Designing a minibinder for a Rieske protein

The binder covers a patch of strands and loops, rich in aromatic side chains and dotted with acidic ones, on a Rieske 2Fe-2S domain-containing protein from an Acidobacteriota bacterium. All structures and binding outcomes here are predictions, with no measurements behind them.

Target: MSDKRLYKIATKDEIKPGSGKSVNVGRDTIAIFNFDGEFYALDDLCPHRGAPLCEGFLDAGKVFCPWHCFDFNLKTGESETIPSMRVQAYELKIDGDDIYLLY

Starting binder, 75 residues: NNLGIDEAEFDAAITSPNARDVVIAINLLIKALYRNGLLSEKAAIRAGAELARMARKGEMDKFKTLKELADFILQ

A model of the two together, with the target as the first chain:
Amino acid sequence: MSDKRLYKIATKDEIKPGSGKSVNVGRDTIAIFNFDGEFYALDDLCPHRGAPLCEGFLDAGKVFCPWHCFDFNLKTGESETIPSMRVQAYELKIDGDDIYLLY
Amino acid sequence: NNLGIDEAEFDAAITSPNARDVVIAINLLIKALYRNGLLSEKAAIRAGAELARMARKGEMDKFKTLKELADFILQ
Repeated sequence: MSDKRLYKIATKDEIKPGSGKSVNVGRDTIAIFNFDGEFYALDDLCPHRGAPLCEGFLDAGKVFCPWHCFDFNLKTGESETIPSMRVQAYELKIDGDDIYLLY
Repeated sequence: NNLGIDEAEFDAAITSPNARDVVIAINLLIKALYRNGLLSEKAAIRAGAELARMARKGEMDKFKTLKELADFILQ
């Protein structure tokens, strides 16, 4: 259903390349990543023990959880290591320097 | 090797002082072992969590090669 709204959640300069930042929107904690100048949003809580994915390592279009080394695709939230393991991915809208989450 | 992993590059990664390199290398090996039917899903999750914990505590220096780490995971 398309009852989603746009929430300004960050500016581009708040999230350095290769880094992530968590924000709270509604009841969810969402990780926003800057990978090579492109921005992505996933649920922040890793399905394993709720590790904050915003603290994970970025490589090859994925974030790697430092608590169990599993990877999640930044576009889809799917894990290549365990295909049944996934996190919710969210759509972002960029307007100038402002990052909006479609939530 | 049968896992399609360059051993020299892997050995350099797991001995790297950079935790990012170590975590990515652990993922690569566990993924290869799982995809080749050598690990159950439960074993892969447990190995990943155990090795990540060891990496955070600075306890990975006992693993110098792909073979050593694979043997540890598969025992």

Binder helix 2 lies across the target's F57, D59, F64 and C69 and reaches T81, while helix 3 meets its P66, W67, H68, F70 and I82. Each mutant is made from, and compared with, the working design, meaning the best so far.

1. Is K31E+R56K likely to hurt the interaction? Binder K31 forms salt bridges with target D71 and E80; binder R56 rests against target W67 and hydrogen-bonds to the P66 backbone. Result: Yes, predicted binding suffers greatly, and no reliable bound arrangement emerges. Glutamate may repel the acidic pair, and lysine may not reproduce arginine's contacts.

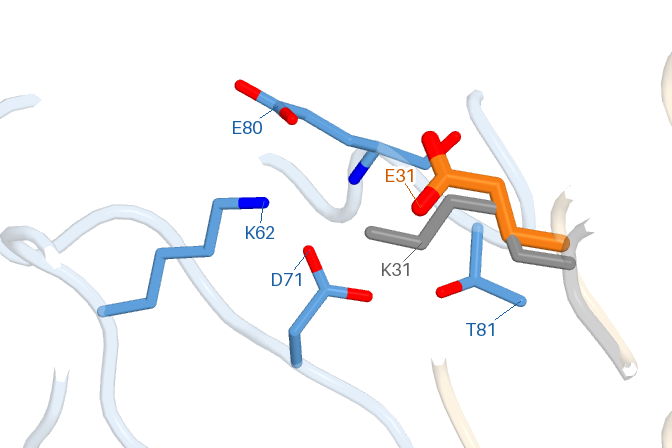
K31E near target K62, D71, E80 and T81, with the old side chain gray, the new one orange and target residues blue. These views use one predicted model apiece and draw its polar contacts as dashes; the discussion ignores those that don't recur across predictions.

2. How should A19E+G48F compare with the working design? Binder A19 grazes target F57, and binder G48 grazes target W67, H68 and C69. Result: Binding is likely impaired. The new phenylalanine meets target C69, F70, T81 and I82, the glutamate finds no lasting partner, and binder R20 loses its salt bridge to target D59. Accommodating the ring may disturb contacts elsewhere.

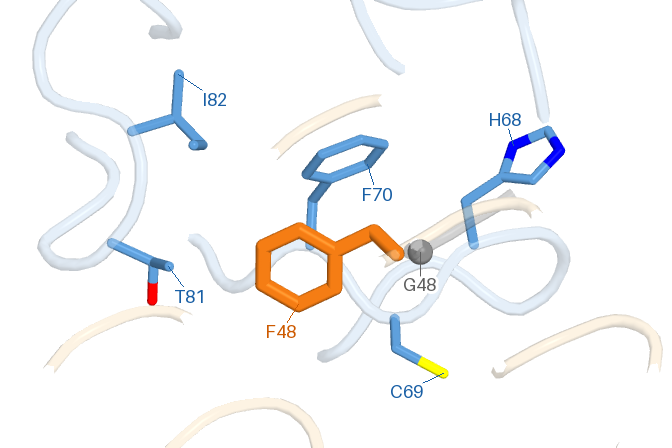
G48F with target H68, C69, F70, T81 and I82.

3. What is the likely effect of I14L? Binder I14, in helix 1, has no lasting target contact. Result: Probably a loss in binding, with the binder's placement uncertain. The contacts do not explain it.

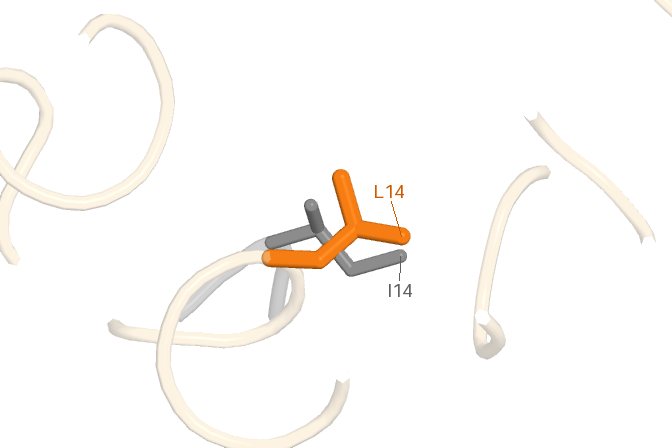
I14L overlaid on the earlier pose, with no target residue nearby.

4. Is it true that A44S+A52R would impair recognition? In binder helix 3, A44 brushes target F70 and I82, while A52 sits against target W67 and H68. Result: True, recognition is predicted to fall sharply, with no convincing complex. Arginine may be too large for the space beside those rings, though serine could contribute.

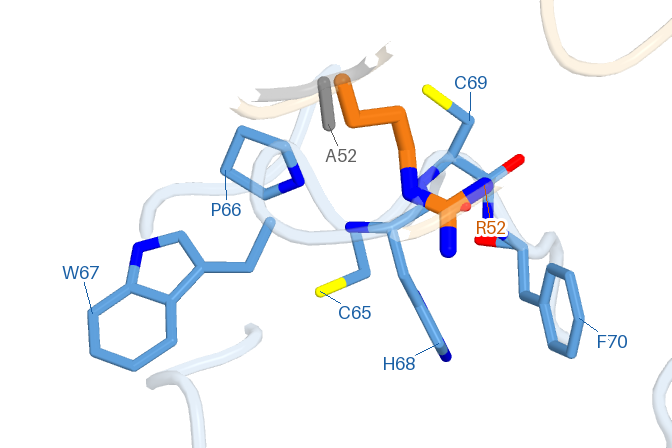
A52R overlaid on the earlier pose, near target W67 and H68.

5. Would R35P+E41M hurt the interaction? Binder R35 just reaches target E80, and binder E41 leans on target I82. Result: Yes, it likely hurts badly, and the binder finds no dependable position. Proline may distort helix 2, but its effect cannot be separated from methionine's.

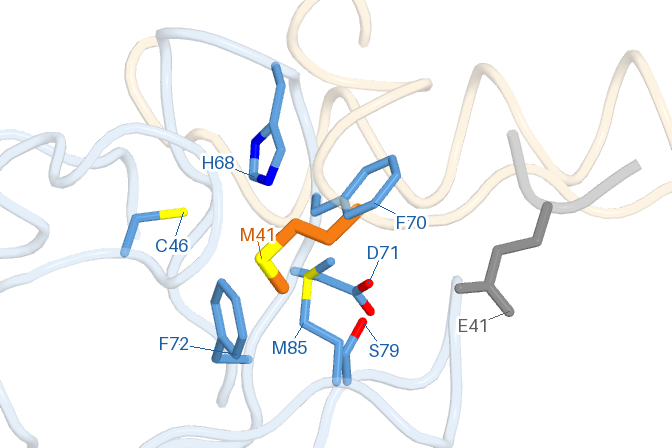
E41M overlaid on the earlier pose, near target H68, F70 and M85.

6. What outcome is expected from R20W? Binder R20, in helix 2, lies against target F57, forms a salt bridge with D59 and hydrogen-bonds to the L58 backbone. Result: Binding is likely much impaired, with no trustworthy docking. Tryptophan gives up the charge pairing, and its rigid bulk may fit poorly against this strand.

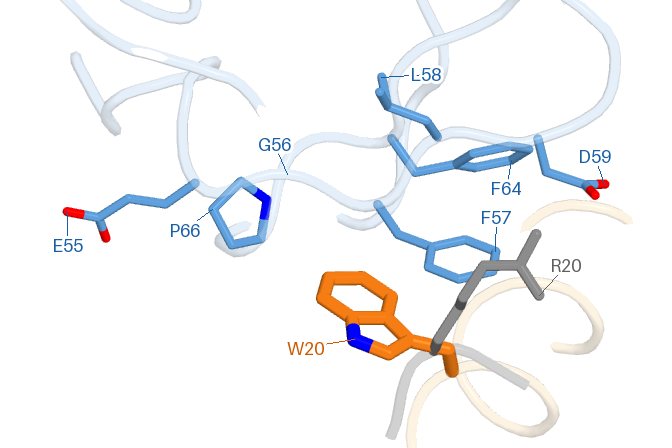
R20W with target F57, L58 and D59.

7. What is I45E+A49S likely to do? In binder helix 3, I45 rests on target F70, while A49 skims target H48, W67 and H68. Result: A gain in binding is predicted, and both swaps enter the working design. The glutamate lies against target H48, F70 and M85, and the serine hydrogen-bonds to that histidine. Polar groups may suit its surroundings, while glutamate's carbon stem still covers the phenylalanine.

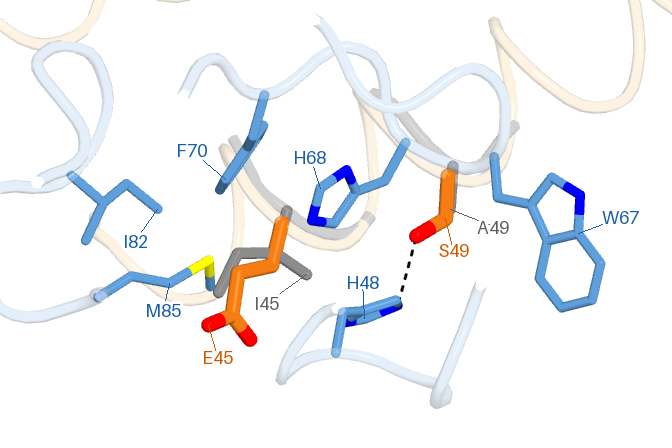
I45E+A49S with target H48, F70 and M85.

8. Is it true that L38M+D61K would impair recognition? Both are binder loop positions without a regular target partner. Result: True, modelled recognition is far worse. Neither new side chain engages the target, so contacts leave the loss unexplained.

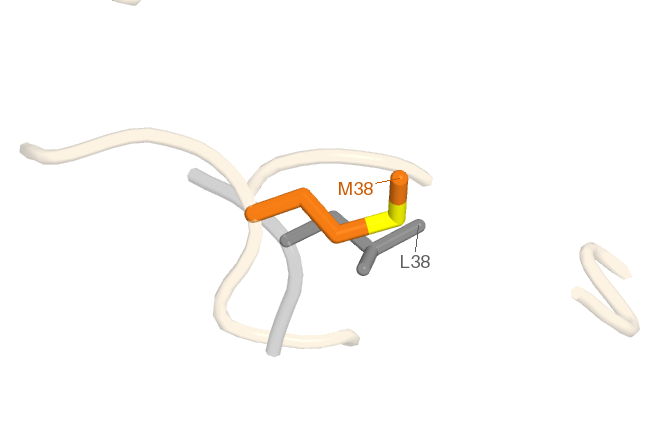
L38M, with no target residue nearby.

9. Is V23P+K31D+A44H+S49K likely to hurt? Binder V23 covers target F57 and C69, binder K31 pairs with target E80, binder A44 brushes target F70 and I82, and binder S49 hydrogen-bonds to target H48. Result: Yes, the predicted damage is severe, leaving no credible complex. Proline within a helix, aspartate beside an acid and crowding along helix 3 are all plausible causes.

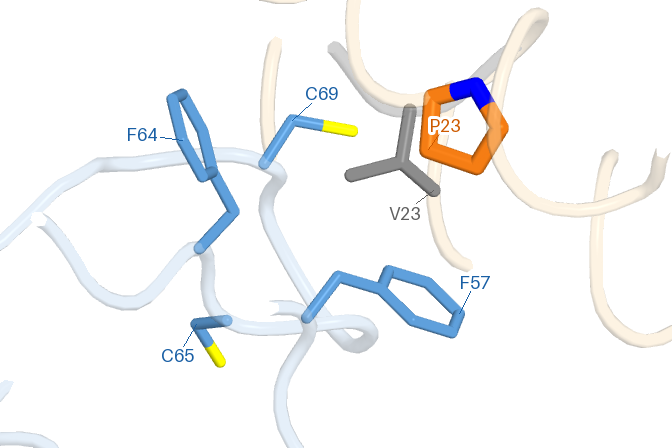
V23P overlaid on the earlier pose, near target F57, F64 and C69.

10. How should R46E+S49A compare with the working design? Binder R46 has no persistent target contact; binder S49 hydrogen-bonds to target H48. Result: Binding is likely comparable, and the working design stays. Alanine loses the bond and only skims target R49, W67 and H68. The bond therefore seems dispensable, unless R46E offsets its loss.

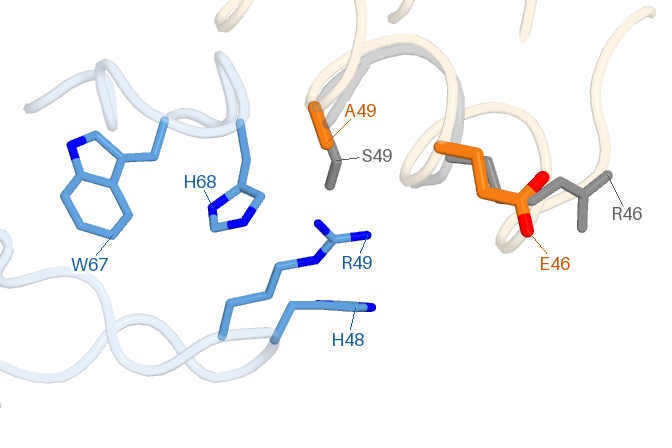
R46E+S49A with target H48, R49, W67 and H68.

11. What is the likely effect of A44Y+E45L? Binder A44 lightly touches target F70 and I82; binder E45 lies against target H48, F70 and M85. Result: Likely a large loss in binding, without a reliable placement. Tyrosine may crowd the interface, and leucine offers the histidine no polar partner.

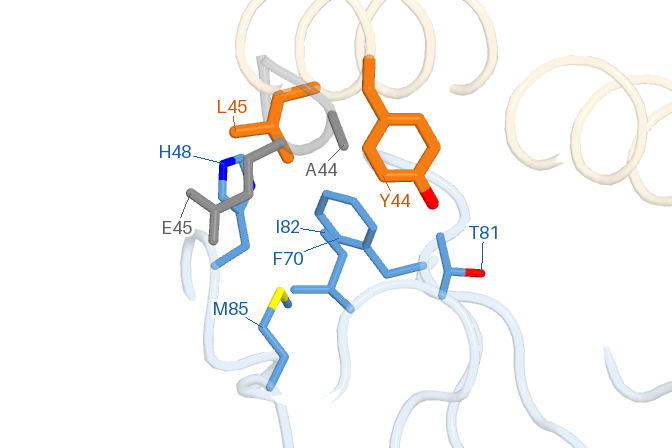
A44Y+E45L with target H48, F70, I82 and M85.

12. Is it true that A19F+V23W+I24L+I30Y would impair recognition? Along binder helix 2, V23 covers target F57 and C69, and I24 covers target D59 and F64. Binder A19 and I30 graze target F57 and T81, respectively. Result: True, predicted recognition drops steeply, and docking is uncertain. Three added aromatic side chains may hold the helix away from the strands.

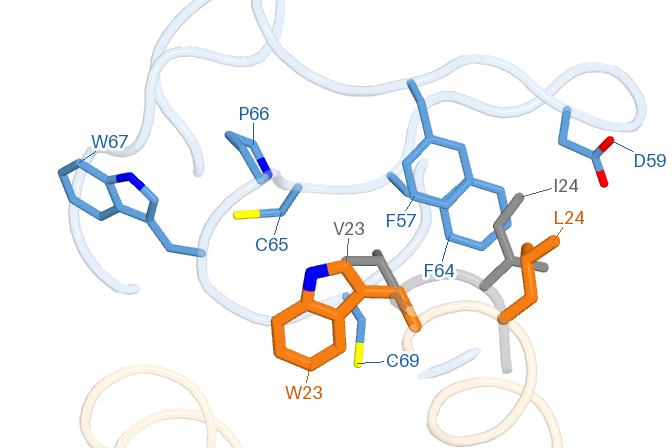
V23W+I24L with target F57, D59, F64 and C69.

13. Would A19I+R20H+K31R+Y34H hurt the interaction? Binder R20 and K31 form salt bridges with target D59 and E80, respectively. Binder A19 brushes target F57, and binder Y34 brushes target T81 and P83. Result: Yes, it likely hurts. The binder shifts: its I19 and H20 meet target D59, its R31 meets target F70 and I82, and its H34 has no lasting partner. These contacts may not repay the lost salt bridges and reduced packing on target F57 and C69.

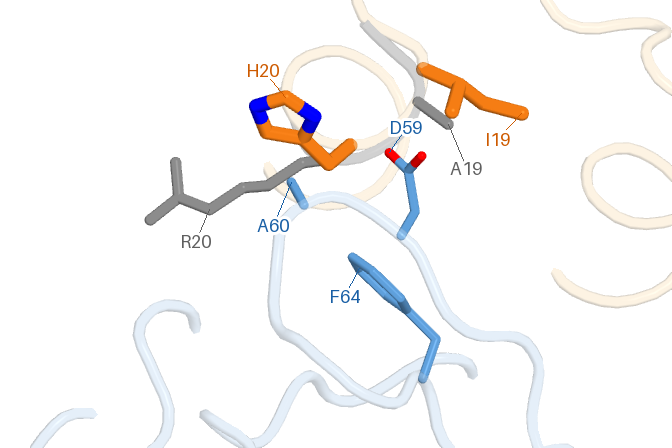
A19I+R20H near target D59, A60 and F64, with the old binder overlaid on the new pose.

14. What outcome is expected from N27L+E45F+A52L+R56Q? Binder N27 hydrogen-bonds to target D71, T81 and the C69 backbone, and binder R56 to the target's P66 backbone. Binder E45 contacts target H48, F70 and M85, and binder A52 contacts target W67 and H68. Result: Binding is likely greatly impaired, with no convincing arrangement. Leucine cannot supply asparagine's side-chain hydrogen bonds, and extra bulk on helix 3 may compound the loss.

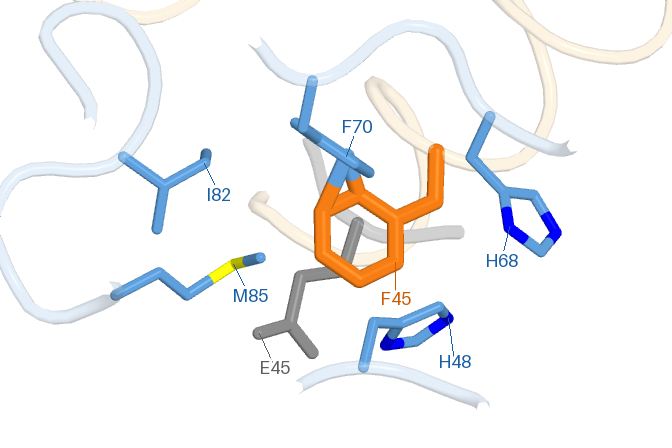
E45F with target H48, H68, F70, I82 and M85.

15. What is G48W likely to do? Binder G48 makes only glancing contact with target W67, H68 and C69. Result: A large loss in binding is predicted, with no dependable complex. Together with the phenylalanine mutant, this suggests there is little room for a ring here.

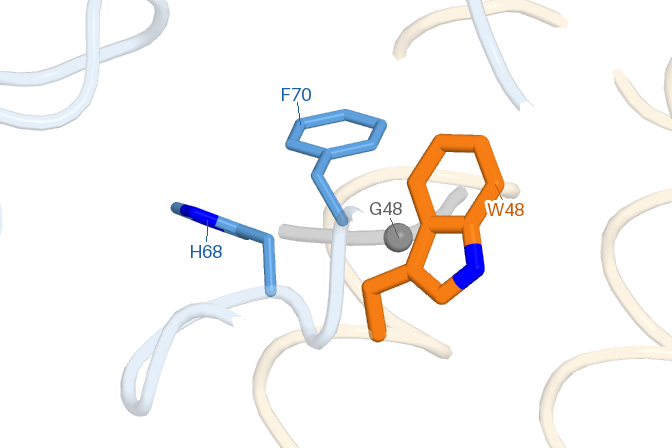
G48W with target H68 and F70.

16. Is it true that A8K+E9A+R20M+K42E would impair recognition? Of these binder residues, only R20 consistently touches the target, at F57, L58 and D59. Result: Not true; recognition is predicted to improve, and all four swaps are kept. Methionine merely grazes target D59, and the binder shifts. Its K31 hydrogen-bonds to the target's H68 backbone, its K31 and Y34 settle against target F70, and its V23 and I26 leave target C69. Releasing arginine's hold may permit this move, but no swap is tested alone.

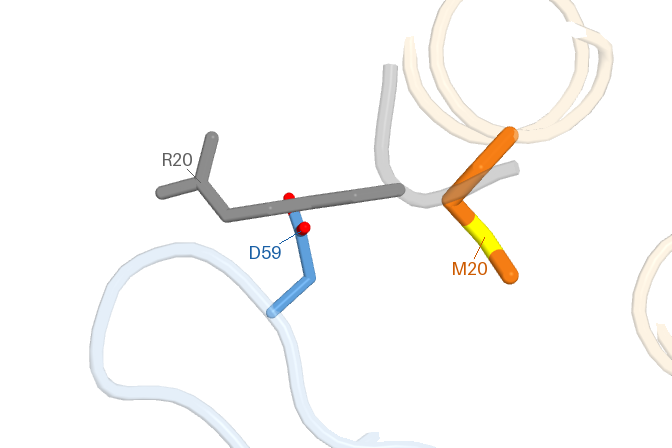
R20M near target D59, with the old binder overlaid on the new pose.

17. Is D61K alone likely to hurt the interaction? Binder D61 sits in a loop without lasting target contact. Result: No, it is predicted to help, and the swap is kept. Lysine also has no regular partner, so contacts do not explain the gain. The loss in mutant 8 may reflect L38M or the different surrounding sequence.

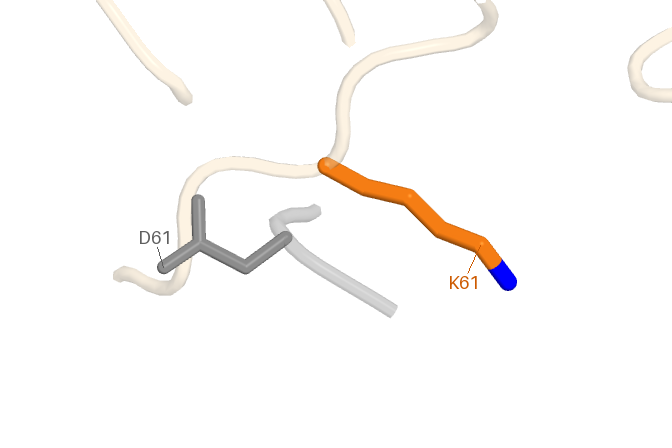
D61K, with no target residue nearby.

Which design is best overall? Mutant 17, carrying A8K+E9A+R20M+K42E+I45E+A49S+D61K, is predicted to bind far better than the start, with a confidently modelled interface.

Final binder: NNLGIDEKAFDAAITSPNAMDVVIAINLLIKALYRNGLLSEEAAERAGSELARMARKGEMKKFKTLKELADFILQ

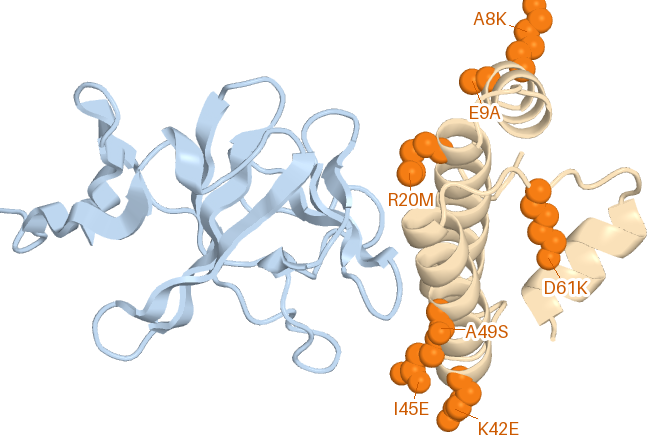
The final complex, with the target pale blue, the binder pale orange and side chains that differ from the start as orange spheres.

What does this target want from a binder? On helix 2, the predictions favor nonaromatic, hydrophobic M20 and I24 over target F57, D59 and F64. They also favor hydrogen-bond donors facing the target's backbone: binder N27, K31, R35 and R56 reach target C69, H68, T81 and P66, respectively. Binder K31 and Y34 cover target F70 and I82. On helix 3, acidic E41 and E45 hydrogen-bond to target H48 and form salt bridges with target R49, while the binder's small A55 rests on target F57.

The predictions also favor keeping binder positions 44, 48 and 52 small, retaining I14, and avoiding tryptophan at 20, acids at 31 and prolines within helix 2. Of these cautions, only I14L, R20W and G48W rest on single swaps; the others are inferred from combined changes.